The starting design is an 82-residue minibinder whose two helices lie against a mostly loop-built surface of a phosphoesterase from Myxococcales.

Target: MRVGLVSDTHGLVDPRLPEVLEGADLVLHAGDIVKPEILAVLREIAPVKAVRGNNDEGLPALARLPETAVVEVGALTLLLVHDLGARERPKLPARPLLARHRPELVVHGHSHRPGAARVGGTLFVNPGSAGPRRFSLPRTAAILEVRGRAVRVTFFDLSREAPAPFGDPIEAAL

Starting design: GRSREELKREALEAYERAKREAETAQRDMEPLEARFKEFSASADPESRARAQEELQRRRDRAIDILDRYERNRRRAEMVMAA

Helix 2 supplies most of the contacts, while helix 1 meets target Phe135 and Ser136. All structures and binding outcomes here are computed rather than measured. Each design is compared with the reference, the best design so far.

Q: Binder Glu70 hydrogen-bonds to and rests against target His10, and forms a salt bridge with target Arg134. What is the verdict on Glu70Arg: tighter, looser or the same?

A: Far looser, by prediction. No reliable binding pose emerges. Reversing the charge probably replaces attraction to target Arg134 with repulsion.

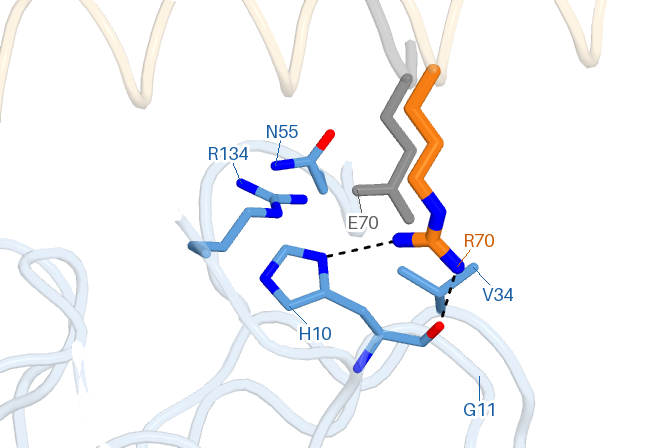
Glu70Arg, with the old side chain gray, the new one orange, and target residues, including His10 and Arg134, blue. In every panel, a dashed line is a polar contact in that particular model; the discussion ignores those that don't recur across predictions.

Q: Binder Asp67 hydrogen-bonds to target Asn54 and Asn55 and pairs with Arg134, but lies near the target's negative Asp32. Does Asp67Ala raise, lower or preserve binding?

A: It lowers predicted binding sharply, leaving the binder's placement uncertain. Losing that polar network apparently outweighs any relief from charge repulsion.

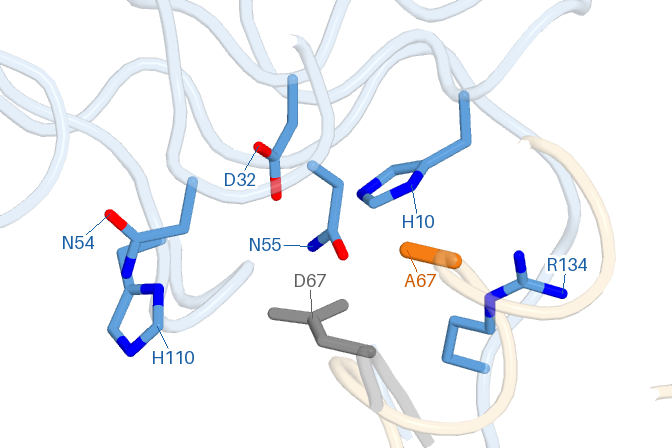
Asp67Ala among target Asp32, Asn54, Asn55 and Arg134.

Q: Glu70Thr puts a short, polar side chain in place of the glutamate that meets target His10 and Arg134. Might the binder be weaker or stronger for it?

A: Weaker, as modelled. Threonine only grazes target Asn55 and seems too short to reach the former partners.

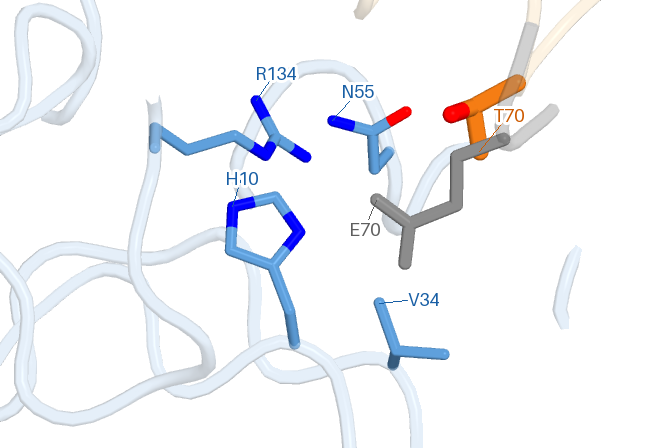
Glu70Thr with target His10, Asn55 and Arg134.

Q: Glu70Val makes the same partner of target His10 and Arg134 hydrophobic. Is that favourable or unfavourable?

A: Strongly unfavourable in the prediction, with no dependable pose to inspect. Valine has neither charge nor a hydrogen-bonding side chain, which likely explains the loss. The starting design remains the reference.

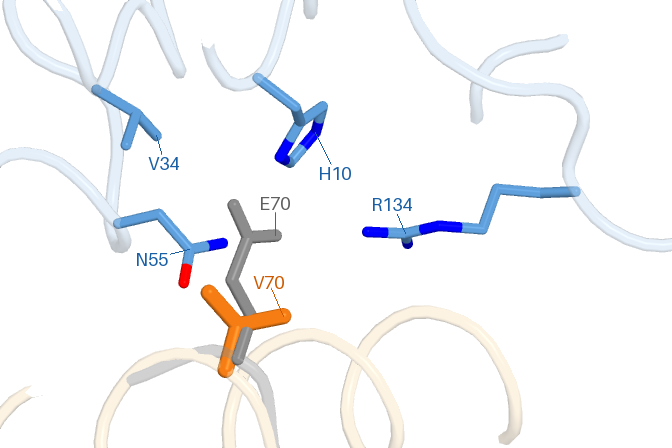
Glu70Val with target His10, Val34, Asn55 and Arg134.

Q: Binder Arg59 hydrogen-bonds to target Ser136 and leans on Leu137. Would I welcome or regret Arg59Tyr, binding-wise?

A: Welcome it: predicted binding improves, and this becomes the reference. Tyrosine lies against target Phe135 and Leu137, and binder Ile63 now reaches Leu137 too, although binder Gln56 loses its hydrogen bond to target Arg113. An aromatic ring plausibly suits this hydrophobic patch better than a charged group.

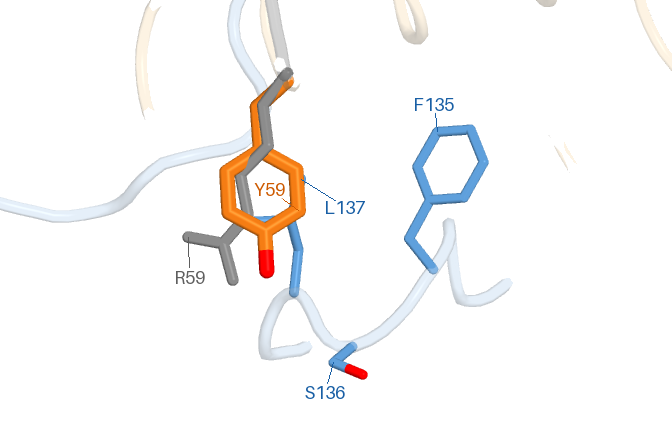
Arg59Tyr beside target Phe135, Ser136 and Leu137.

Q: Tyr59Trp enlarges the ring resting on target Phe135 and Leu137. Is binding tighter, looser or the same?

A: Much looser, as computed, so Tyr59 stays. Tryptophan keeps both contacts, adds target Ser111 and Arg113, and hydrogen-bonds to the Ser111 backbone, while binder Ile63 gains target His110. However, binder Glu33 loses its packing and backbone hydrogen bond with target Ser136, and binder Gln56 parts from Arg113. The bulkier ring may make its contacts at its neighbours' expense.

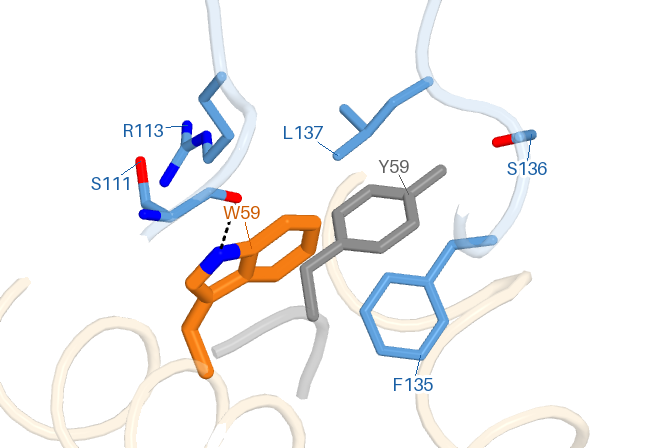
Tyr59Trp with target Ser111, Arg113, Phe135, Ser136 and Leu137.

Q: Binder Gln56 sits against target Arg113. Does Gln56Asn raise, lower or preserve binding?

A: It raises predicted binding and joins Tyr59 in the reference. The shorter amide still sits against Arg113, so the contacts do not explain the gain.

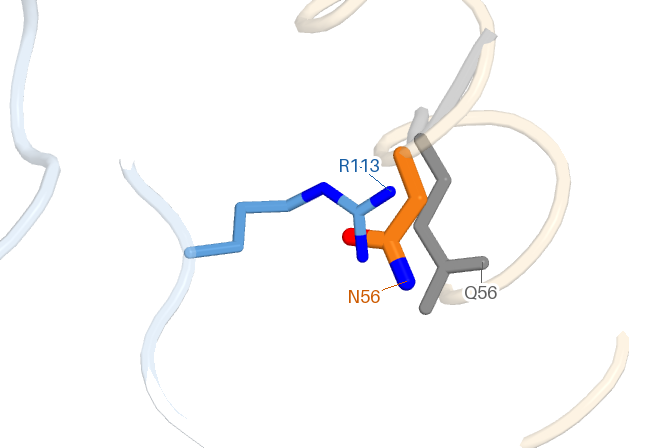
Gln56Asn next to target Arg113.

Q: Binder Arg58, on helix 2, has no lasting contact with the target. Could you tell me whether Arg58His changes the binder's strength?

A: It is predicted to be about equivalent and is not kept. Histidine also makes no stable contact, presumably why the mutation matters little.

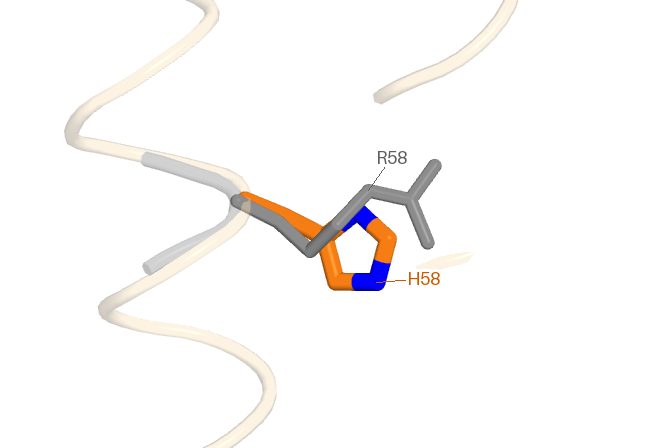
Arg58His, with no target residue near enough to show.

Q: Binder Pro31, in helix 1, does not consistently touch the target. Is Pro31Val favourable or unfavourable?

A: Neither; it looks neutral in the model, and Pro31 stays. Valine does not engage the target either. Removing a proline can steady a helix, but no binding benefit appears here.

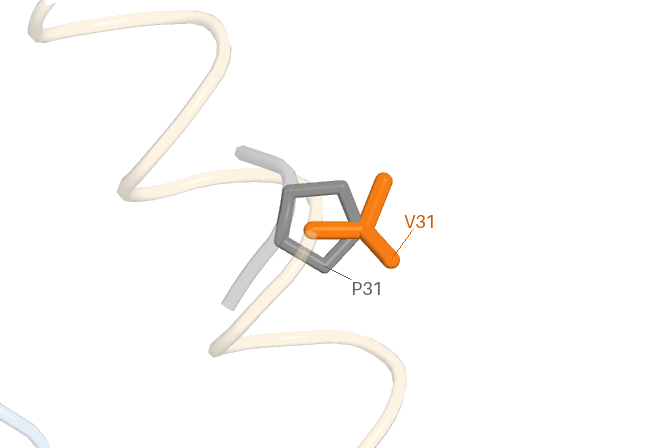
Pro31Val, with no target residue close enough to draw.

Q: Binder Gln26, on helix 1, rests on target Phe135. Would I be glad or sorry to have ordered Gln26Glu?

A: Neither, really; expected binding is about unchanged, and the reference stands. Glutamate makes the same contact, suggesting that shape matters more here than charge.

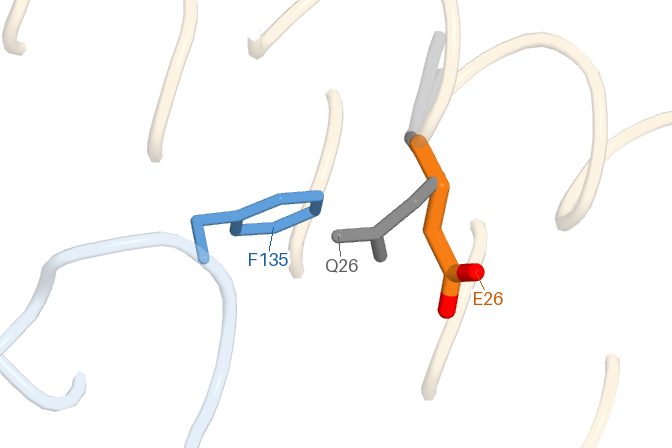
Gln26Glu beside target Phe135.

Q: Binder Arg74, on helix 2, lies against target Val34 and hydrogen-bonds to the backbone of target Asn55. What is the verdict on Arg74Ile?

A: Tighter, by prediction, and it enters the reference. Isoleucine only brushes target Val34 and Leu59, but its neighbours rearrange. Binder Glu70 and Arg71 gain hydrogen bonds to target Asn55, and binder Asp67 now bonds to it through backbone instead. Glu70 loses its salt bridge with target Arg134. The gain may owe more to this reorganised network than to isoleucine's light hydrophobic contact.

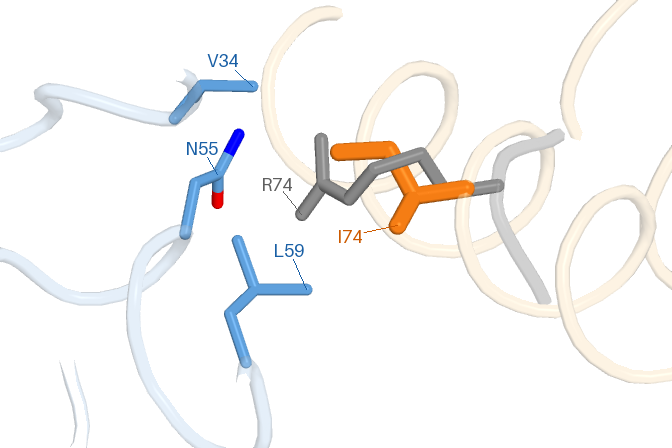
Arg74Ile with target Val34, Asn55 and Leu59.

Q: In this new reference, binder Gln26 still touches target Phe135. Does Gln26Glu now raise, lower or preserve binding?

A: It roughly preserves predicted binding and is left out. Glutamate again rests on Phe135, which seems indifferent to amide versus acid.

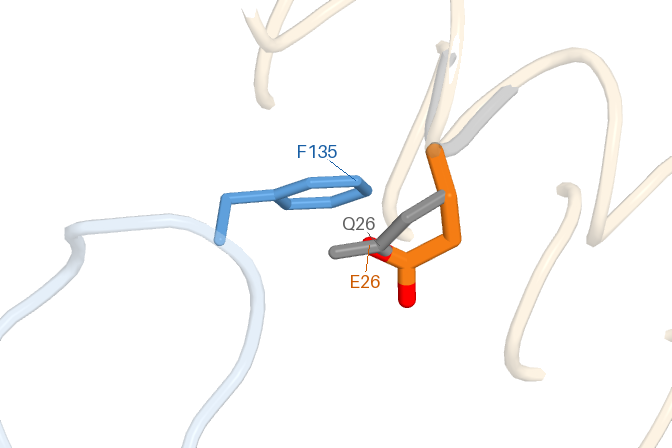
Gln26Glu and target Phe135.

Q: Binder Ala41, on helix 1, has no regular partner on the target. Might Ala41Glu make a weaker or a stronger binder?

A: Just an equivalent one, as modelled, so Ala41 stays. The added charge finds no steady partner, probably because it lies outside the interface.

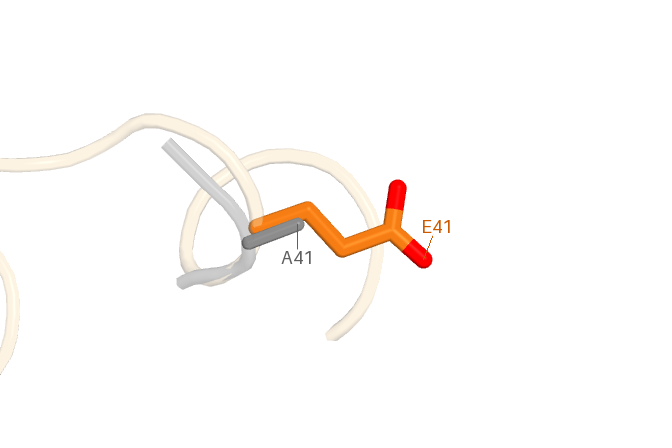
Ala41Glu, with no target residue within drawing range.

Q: Binder Met78, late in helix 2, skims target Gly58, Leu59 and Pro60. Is Met78Asn favourable or unfavourable?

A: Neither; it is computed to be about neutral and is not adopted. Asparagine hydrogen-bonds to the target Gly58 backbone, while binder Glu70 and Ile74 settle against target Asn55 and Leu59, respectively. A hydrogen bond at the rim may merely replace one with water.

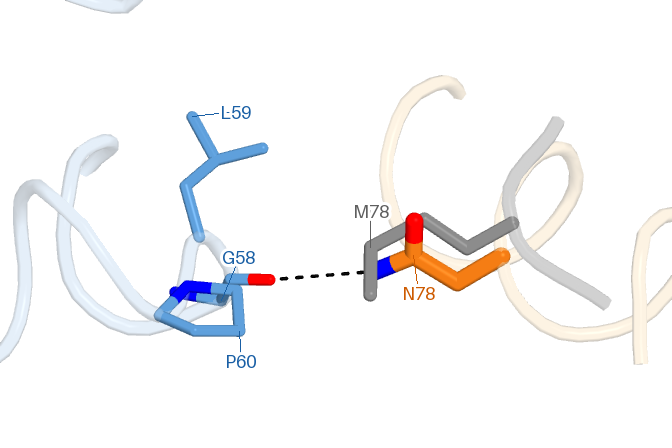
Met78Asn near target Gly58, Leu59 and Pro60.

Q: Binder Leu66, in helix 2, presses against target Arg134 and Phe135. How would I feel about ordering Leu66Met, binding-wise?

A: Indifferent; predicted binding hardly moves, and Leu66 stays. Methionine covers the same residues, so either hydrophobic side chain seems to serve. The salt bridge between binder Glu70 and target Arg134 returns without evident benefit.

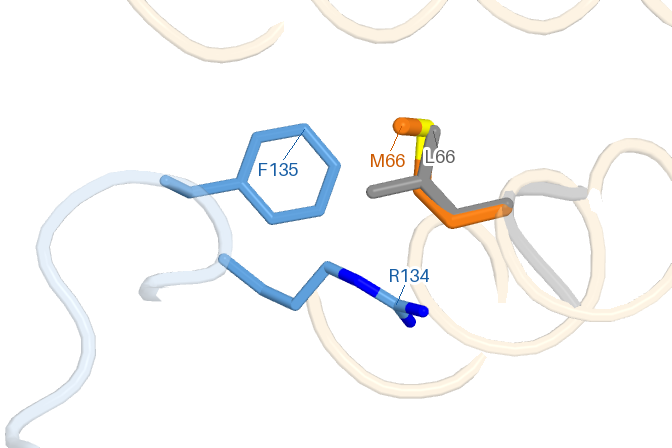
Leu66Met with target Arg134 and Phe135.

Q: In the reference, binder Glu70 rests on target His10 and hydrogen-bonds to it and to target Asn55. Is Glu70Asn tighter, looser or the same?

A: Far looser in the prediction, so Glu70 stays. Asparagine scarcely reaches target His10, Asn55 and Arg134. Binder Arg71 loses its hydrogen bond to Asn55, binder Asp67 reverts to its earlier bond with that residue, and binder Ile63 leaves target Leu137. Together with the arginine, threonine and valine designs, this suggests a need for glutamate's combination of length and an acidic tip.

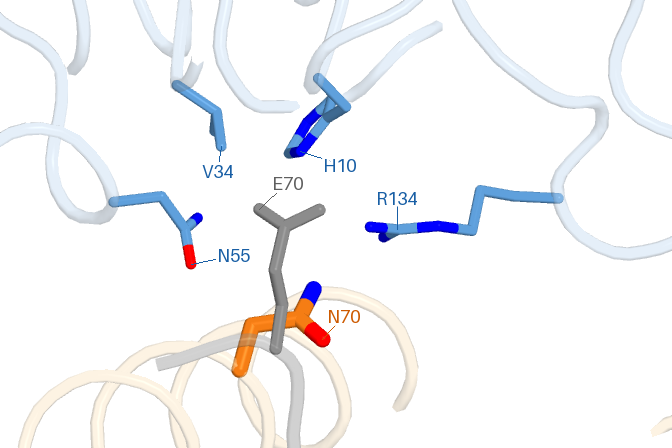
Glu70Asn with target His10, Asn55 and Arg134.

The best design overall is Gln56Asn/Arg59Tyr/Arg74Ile. It is predicted to bind far better than the start, with a confidently modelled interface.

Final design: GRSREELKREALEAYERAKREAETAQRDMEPLEARFKEFSASADPESRARAQEELNRRYDRAIDILDRYERNRIRAEMVMAA

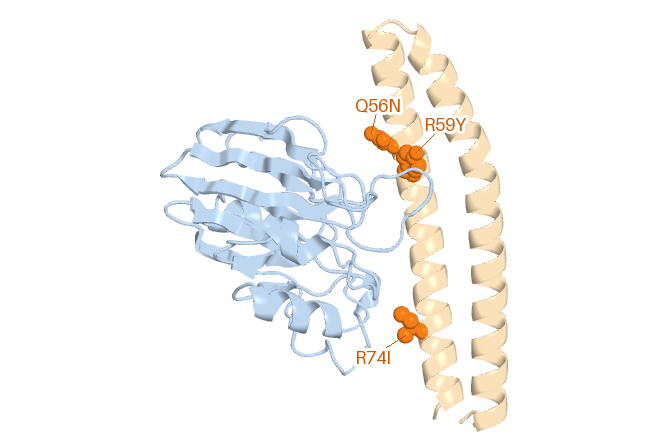
The final complex, with the target pale blue, the binder pale orange, and the Gln56Asn/Arg59Tyr/Arg74Ile side chains as orange spheres.

Against this target, the predictions favour an acidic pair on binder helix 2: Asp67 for target Asn54, Asn55 and Arg134, and Glu70 for target His10 and Asn55. They also favour hydrophobic cover for target Phe135 and Leu137, supplied by binder Tyr59 and Ile63, with Met29, Ala62 and leucine or methionine at 66 adding to the Phe135 contact. Isoleucine is preferred to arginine at binder position 74, and asparagine to glutamine at 56. Binder Glu33, Asp60 and Asp64 keep polar links to target Ser136, Arg113 and His110, respectively, though no mutation tests them.

The mutations tried at binder positions 26, 31, 41, 58 and 78 make little predicted difference. The changes to avoid, by these predictions, are stripping Asp67 to alanine, shortening Glu70 or reversing its charge, and enlarging Tyr59 to tryptophan.